Engineer: The site on this Hymenobacter transcriptional repressor mixes acidic and basic patches with cysteines and exposed aromatic rings. How does a binder satisfy such varied chemistry?

The target sequence: MASPDRISQTLTHHKLRHTPVRRAVLQVLSSSPFALSGHEVEQQISSEVDRITLYRTLKTFEESGLIHRVIDTSDTVRYAACSIECSVQAHFDNHVHFKCTNCQHIYCLNQVAIPAVALPPGFEADTRDYLLAGVCRECKE

The starting minibinder: DPVLDRLARRFQETLAQFPEAAARFARLEAQLAAAQGAGGSPDNEARIRELRRKLRRTRHRMEAHITQMGDLLWNRRPHLDKQAEAANQ

Predicted complex (target, then binder):
Amino acid sequence: MASPDRISQTLTHHKLRHTPVRRAVLQVLSSSPFALSGHEVEQQISSEVDRITLYRTLKTFEESGLIHRVIDTSDTVRYAACSIECSVQAHFDNHVHFKCTNCQHIYCLNQVAIPAVALPPGFEADTRDYLLAGVCRECKE
Amino acid sequence: DPVLDRLARRFQETLAQFPEAAARFARLEAQLAAAQGAGGSPDNEARIRELRRKLRRTRHRMEAHITQMGDLLWNRRPHLDKQAEAANQ
Repeated sequence: MASPDRISQTLTHHKLRHTPVRRAVLQVLSSSPFALSGHEVEQQISSEVDRITLYRTLKTFEESGLIHRVIDTSDTVRYAACSIECSVQAHFDNHVHFKCTNCQHIYCLNQVAIPAVALPPGFEADTRDYLLAGVCRECKE
Repeated sequence: DPVLDRLARRFQETLAQFPEAAARFARLEAQLAAAQGAGGSPDNEARIRELRRKLRRTRHRMEAHITQMGDLLWNRRPHLDKQAEAANQ
């Protein structure tokens, strides 16, 4: 769980002004065990936040490398807080994601590295995404 | 508006999945109530635990459908709000 001091350090590291909305959004995303949609973030923070402000906050966080989109087959955009290894220049998602086919949550399995893949000559990957699907621990229990 | 028409169709498709999950939840609730009334054999206690697991899983599926409908409505709102802002400038 990210402490209030860690939230402040993360915002400063990414050169973002500290506002109550930015702190609240980052706290929610950092505390979540799975990626959240804009709707889910809105539900977990104060109802006093304007939706346009929330949209802009999420976009700013993504552009600065603070959060990343989690790729899946749905039309819904979901975000997860990045580890310290994510940066604007790197855009490097180095862990496995797991989508639960029952509850539809997408977990970031931060301690599960993406397997190495040897590419044929002449192919260079700019991004790597590794998504597994199944039933998560919470839905099995 | 073609964008809104597509969102409305996706909403209806998601909504249609909810009654099936709700019907399954109701059947599992009835089965649990019957098992709880039948008394305490080891086989019956195992059945109760299994029914509770199935109810939890079905509840999570229902919650996911509700969230999906909320996501579709949320995505529609910001699009409309942005169009309203552009019209005022």

Analyst: Mostly through its second helix, which lies across the target's helices, strands and loops. All structures and binding outcomes here are computed, not measured. Each variant is compared with the parent sequence, the best design so far.

Engineer: Binder A64 packs against target C103 and Q104. What does A64V do?

Analyst: Predicted binding is far weaker, with no reliable pose. Alanine probably fits a gap too tight for a branched side chain, and valine is also less suited to a helix.

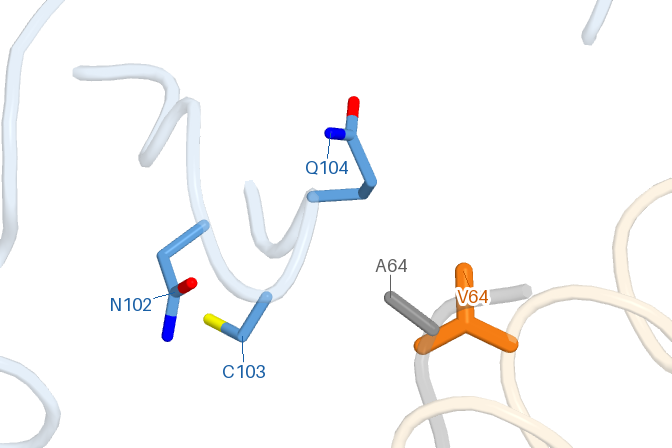
A64V beside target N102, C103 and Q104, with the old side chain gray, the new one orange and target residues blue. The close-ups each come from a single predicted structure, whose polar contacts are dashed; the description keeps to bonds found in a majority of the models.

Engineer: Binder R10, on the first helix, forms a salt bridge with target D75, and R53 rests on target E141. What about R10W/R53Y?

Analyst: It is a much poorer predicted binder and cannot be placed with confidence. Losing positive charge near acidic residues could be responsible, as could the bulky rings. Neither swap can be singled out.

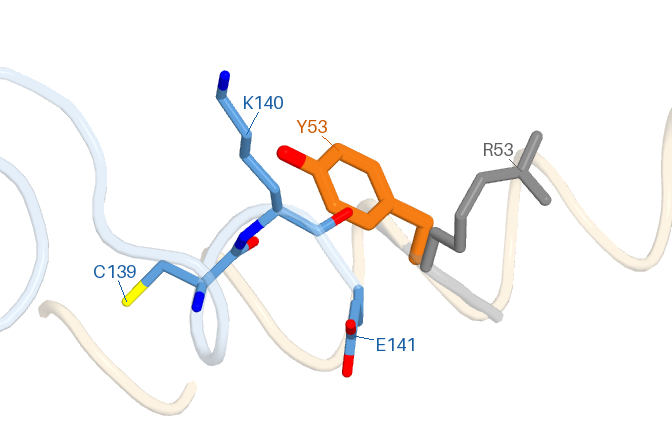
R53Y laid onto the parent's pose, near target C139, K140 and E141.

Engineer: Binder R57 touches target N102 and V135, with a backbone hydrogen bond to N102. And R57M?

Analyst: Predicted affinity hardly moves. Methionine keeps that bond and the N102 packing, and trades V135 for target C139. The arginine's charge seems dispensable.

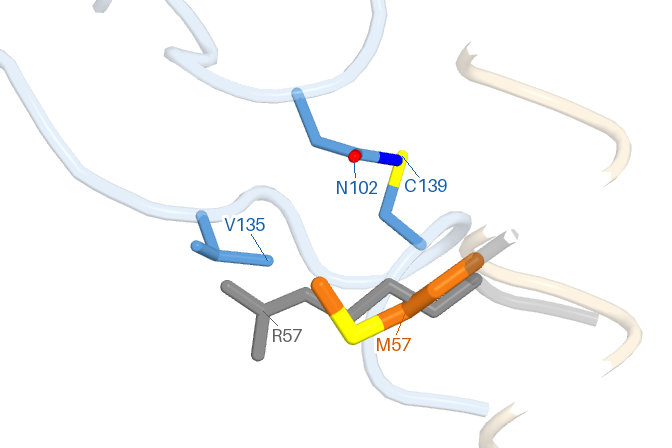
R57M with target N102, V135 and C139.

Engineer: R57E/W74H changes that arginine along with binder W74, which lies against target G38, H39, R51, L54 and Y55 and hydrogen-bonds to E42. What happens?

Analyst: The modelled interaction gets far weaker, leaving no dependable pose. Histidine probably covers too little of the tryptophan's patch, though the new negative charge may also contribute.

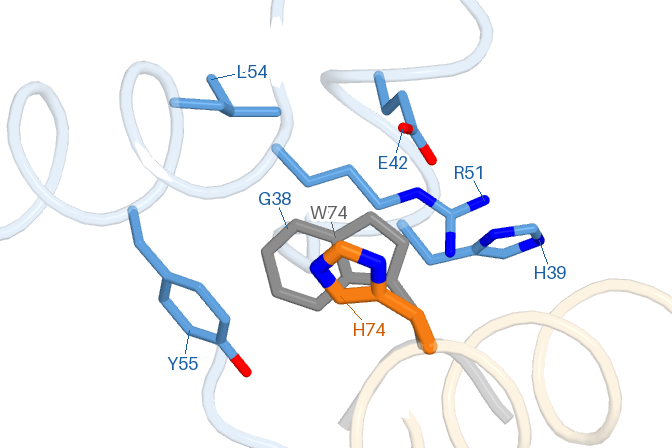
W74H laid onto the parent's pose, among target G38, H39, E42, R51, L54 and Y55.

Engineer: What of R57E/A64L, changing the binder's contacts with target N102 and V135 and with C103 and Q104?

Analyst: Predicted affinity falls steeply, and the binding position is uncertain. Leucine may crowd the spot as valine seems to, but the glutamate's share is unknown.

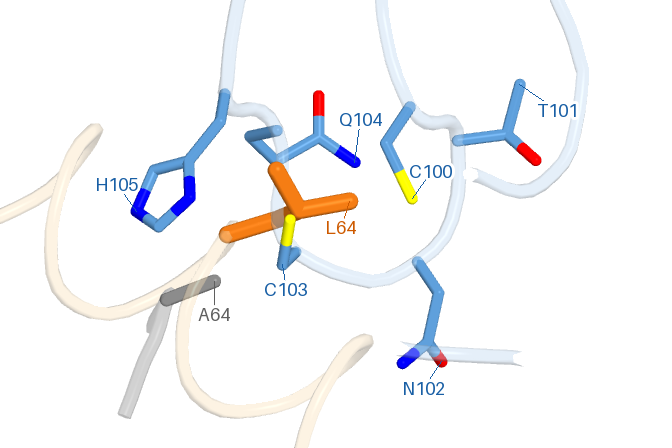
A64L laid onto the parent's pose, near target N102, C103, Q104 and H105.

Engineer: How does R53K fare, where the arginine leans on target E141?

Analyst: Predicted binding is about the same. Lysine also rests on E141, so either long, basic side chain appears to serve.

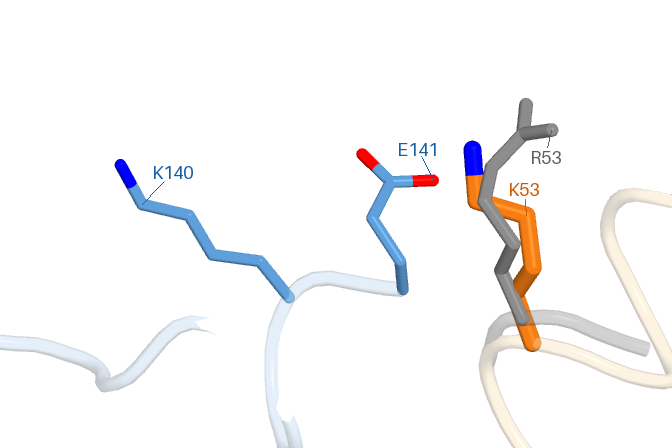
R53K beside target K140 and E141.

Engineer: Binder R56 also touches target E141, while H60 sits against E138 and C139. What comes of R56K/H60R?

Analyst: The modelled interaction gets stronger, and this becomes the parent sequence. K56 forms a salt bridge with target E138 and a hydrogen bond to its backbone. R60 keeps the histidine's contacts, reaches target C103 and hydrogen-bonds to Y107. Better charge pairing and longer reach plausibly help, though the swaps arrive together.

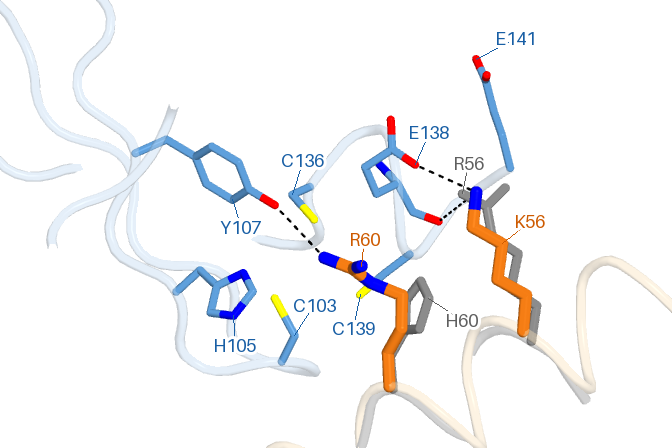
R56K/H60R with target C103, Y107, E138, C139 and E141.

Engineer: Binder Q68 only grazes target Q104, and W74 covers the patch around H39 and L54. What does Q68R/W74H give?

Analyst: A far poorer predicted binder, without a trustworthy pose. W74H now appears in a failure with a different partner, which casts suspicion on it without clearing Q68R.

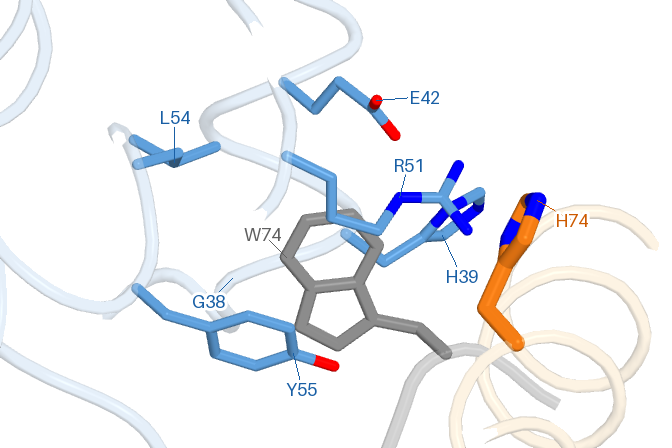
W74H laid onto the parent's pose, against target H39, E42, R51, L54 and Y55.

Engineer: Binder D71 hydrogen-bonds to target S37, touches T76 and sits near the similarly charged E40. Binder R57 still meets target N102 and V135. How about R57Y/D71N?

Analyst: Predicted affinity rises, making this the parent sequence. N71 keeps the S37 bond and T76 contact and packs on target H39. Y57 adds target C139 to the arginine's contacts, although binder R60 loses its bond to Y107. Relief of charge repulsion, broader ring packing or both could explain the gain.

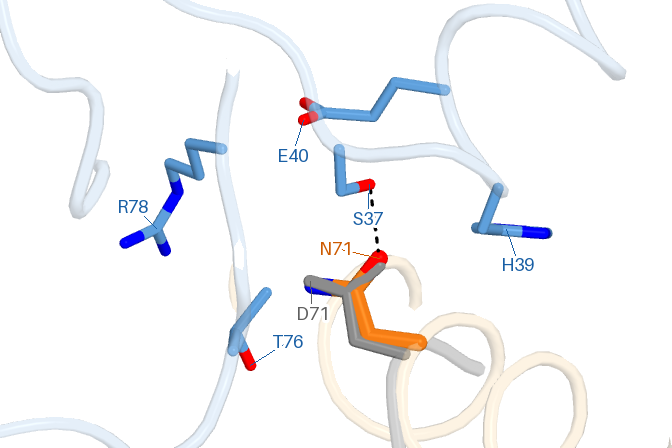
D71N among target S37, H39, E40 and T76.

Engineer: R10Q/T67V alters the salt bridge to target D75 and the threonine lying against target E40. What follows?

Analyst: There is little change in predicted binding, so the parent stays. Q10 hydrogen-bonds to D75 and V67 still packs on E40, while binder R53 loses touch with E141. Neither the salt bridge nor the threonine hydroxyl looks essential.

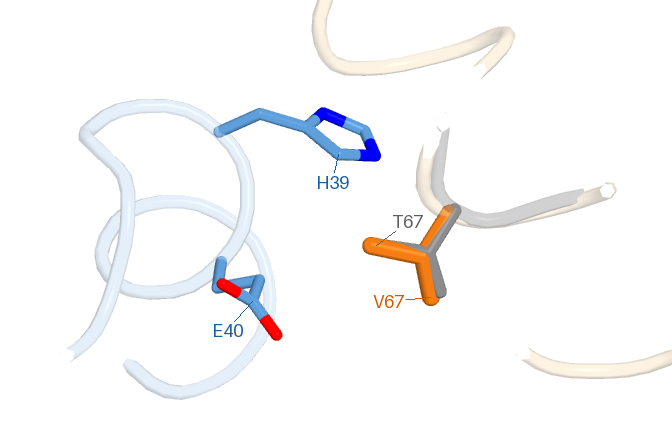
T67V next to target H39 and E40.

Engineer: And R10N/W74H, changing the partner of target D75 and the ring beside target L54 and Y55?

Analyst: Predicted binding is much weaker, and no convincing pose emerges. Since glutamine is tolerated at binder position 10, losing the tryptophan is the likelier cause.

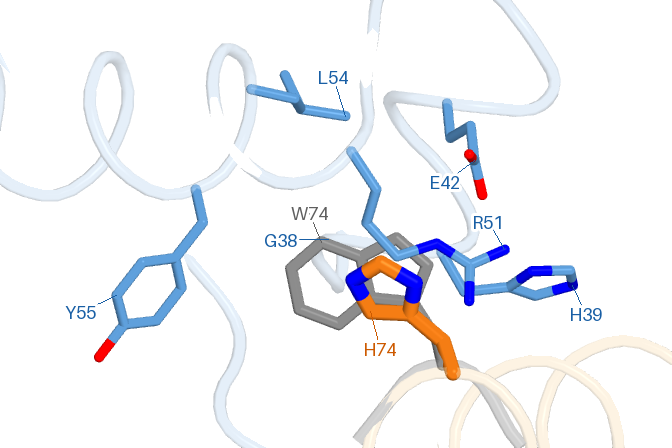
W74H laid onto the parent's pose, near target G38, H39, E42, L54 and Y55.

Engineer: Binder R53 now touches target K140 and E141, and K56 pairs with E138. What does R53K/K56R do?

Analyst: The modelled interaction is essentially unchanged. K53 touches only E141, and R56 reproduces the lysine's salt bridge and backbone bond. That suggests H60R matters more than R56K in the earlier gain, though the background differs.

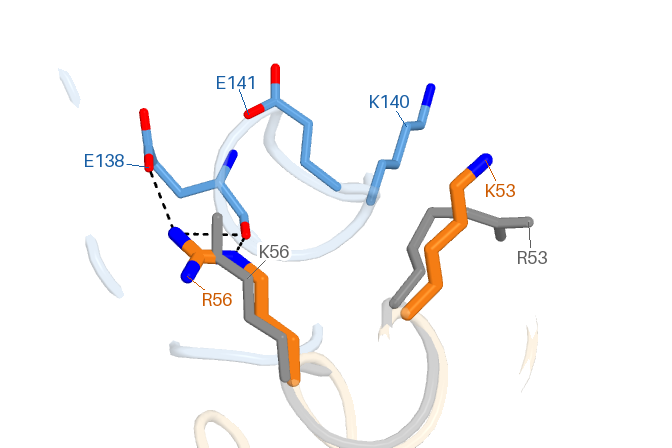
R53K/K56R with target E138, K140 and E141.

Engineer: Binder T67 packs against target E40. What about T67N?

Analyst: Predicted affinity holds level. N67 adds a hydrogen bond to E40, and binder Y57 and Q68 gain bonds to target N102 and T76, while binder K56 and R77 lose some packing. These shifts may offset each other, and the parent stays.

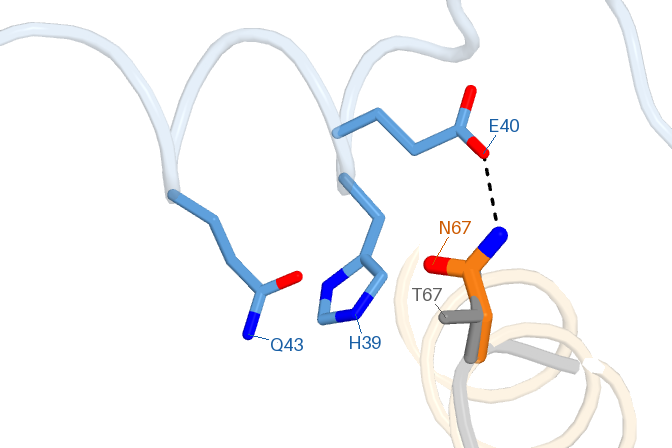
T67N beside target H39, E40 and Q43.

Engineer: R10L/L73M replaces the arginine paired with target D75 and a leucine that just brushes target R51. How does it compare?

Analyst: It is about as good a predicted binder as the parent. L10 scarcely reaches D75, and M73 makes no consistent contact. Both positions appear peripheral.

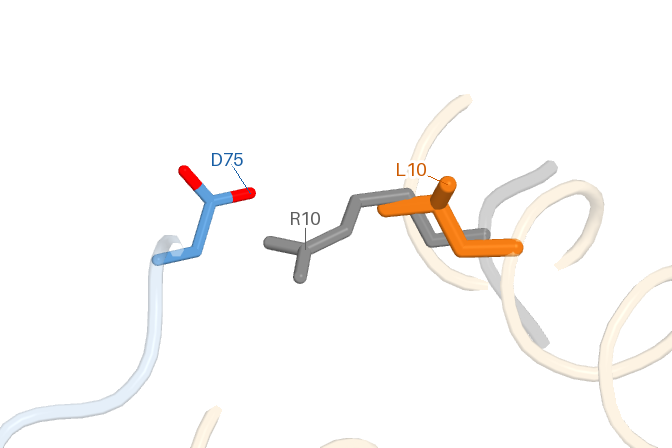
R10L near target D75.

Engineer: Binder P78, late in the second helix, makes only glancing contact with target R51 in this parent. What does P78L bring?

Analyst: Predicted binding is stronger, and this is the new parent sequence. L78 packs on target Y55. Binder K82 also packs on and hydrogen-bonds to Y55, while W74 gives up its contact with it, and Q68 bonds to target T76. Leucine offers a greasy surface to the ring, and removing proline may let the helix continue more regularly.

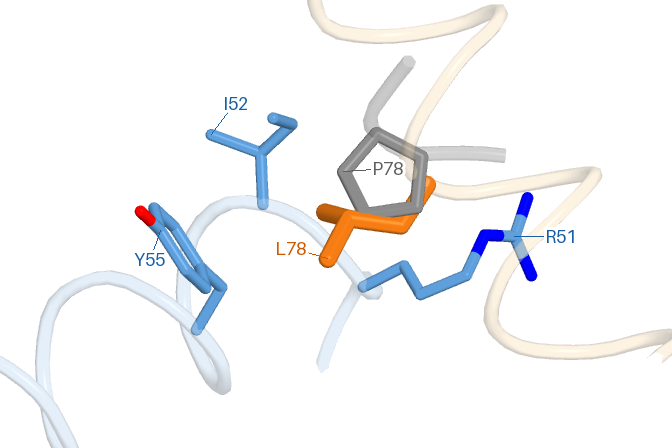
P78L with target R51, I52 and Y55.

Engineer: Binder R61 rests on target N102, and W74 still meets G38, H39, E42, R51 and L54. What is the result of R61L/W74E?

Analyst: Predicted affinity falls sharply, with no settled pose. Glutamate would replace a broad ring with a negative charge near target E42, a likely mismatch. The effect of R61L cannot be separated.

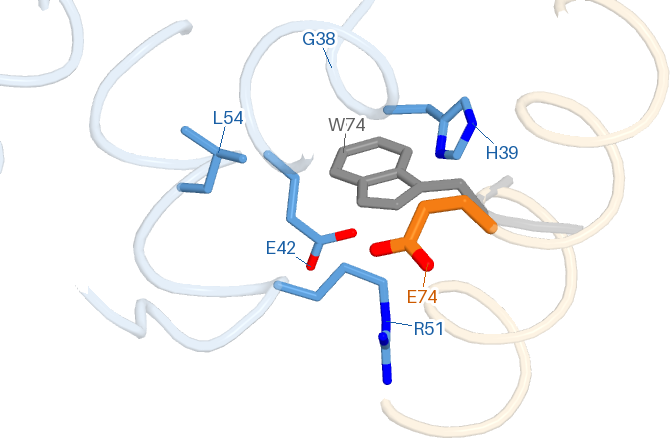
W74E laid onto the parent's pose, among target G38, H39, E42, R51 and L54.

Engineer: Binder Y57 lies against target N102, V135 and C139. What happens with Y57P?

Analyst: Predicted binding stays much the same, and the tyrosine is kept. P57 retains the backbone bond to N102 and the C139 contact. Binder R60 gains hydrogen bonds to target H105 and Y107, while K56 and Q68 lose theirs to the E138 backbone and T76. Proline usually strains a helix, and the contacts don't fully explain its tolerance here. The result hints that D71N carries the gain of R57Y/D71N.

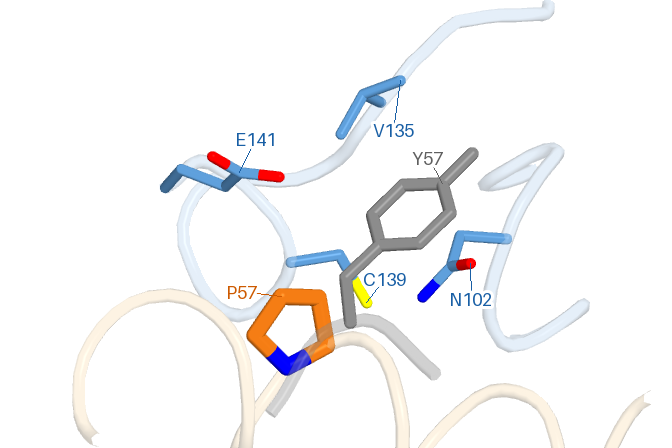
Y57P near target N102, V135 and C139.

Engineer: R61Y/W74Y puts tyrosine at the contact with target N102 and in the patch around H39 and L54. How does that go?

Analyst: The modelled interaction gets much weaker, and the pose is unresolved. Even another aromatic ring may not match tryptophan's shape and its bond to target E42, although R61Y could also be at fault.

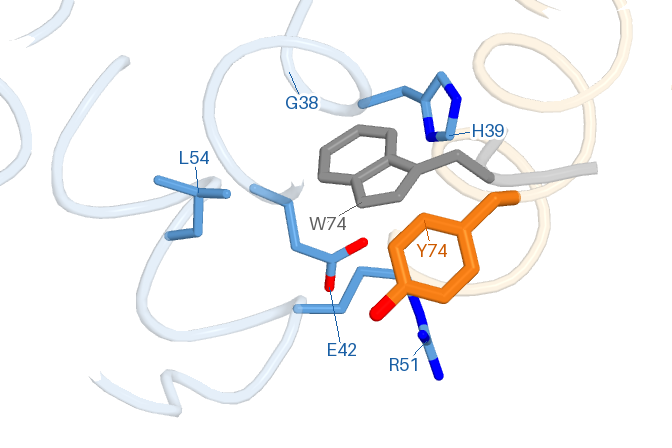
W74Y laid onto the parent's pose, against target G38, H39, E42, R51 and L54.

Engineer: With L78 in the parent and T67 still against target E40, what does T67N do?

Analyst: Again, predicted affinity barely shifts. N67 packs on E40 and hydrogen-bonds to it, but an exposed bond may merely replace one with water.

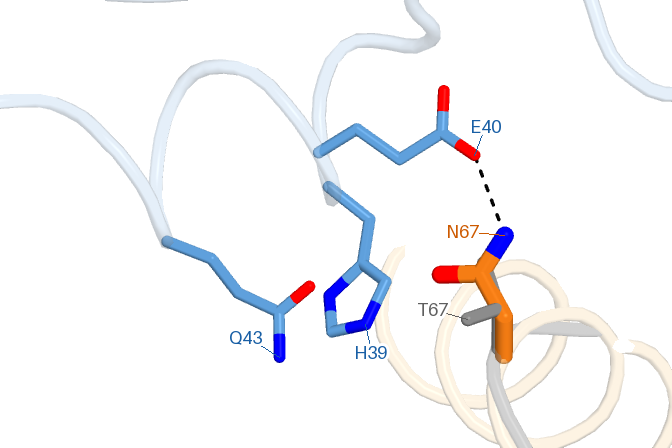
T67N with target H39, E40 and Q43.

Engineer: Which design is best overall?

Analyst: The one carrying R56K/R57Y/H60R/D71N/P78L. It is a far better predicted binder than the start, with a confidently modelled interface.

Its sequence: DPVLDRLARRFQETLAQFPEAAARFARLEAQLAAAQGAGGSPDNEARIRELRRKLKYTRRRMEAHITQMGNLLWNRRLHLDKQAEAANQ

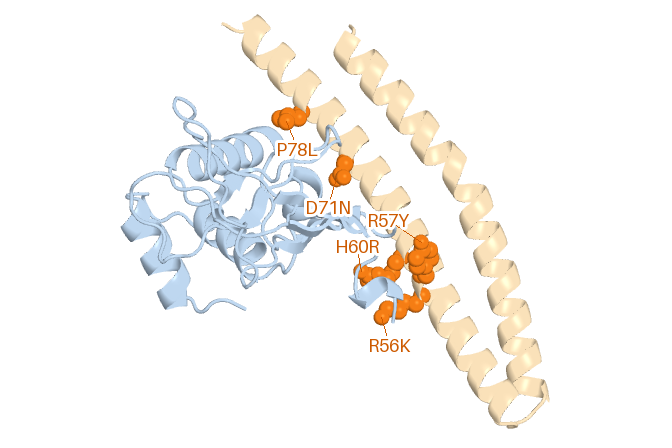
The whole final complex, target pale blue and binder pale orange, with side chains that differ from the start as orange spheres.

Engineer: What does this target want from a binder?

Analyst: The predictions favor a long helix with tryptophan at 74, against target G38, H39, E42, R51 and L54, and a small alanine at 64, against target C103 and Q104. They favor basic side chains at binder 53, 56 and 60 facing the target's E138 to E141 stretch, neutral asparagine at 71 bonding to target S37, and leucine at 78 on target Y55. Binder positions 10, 57 and 67 accept several kinds of side chain, while 61 is never tested apart from 74.

They argue against bulk at 64, proline at 78 and, less directly, an acid at 71 beside target E40. Replacing W74 also looks best avoided: every variant that does so is a far poorer predicted binder, although each carries another swap.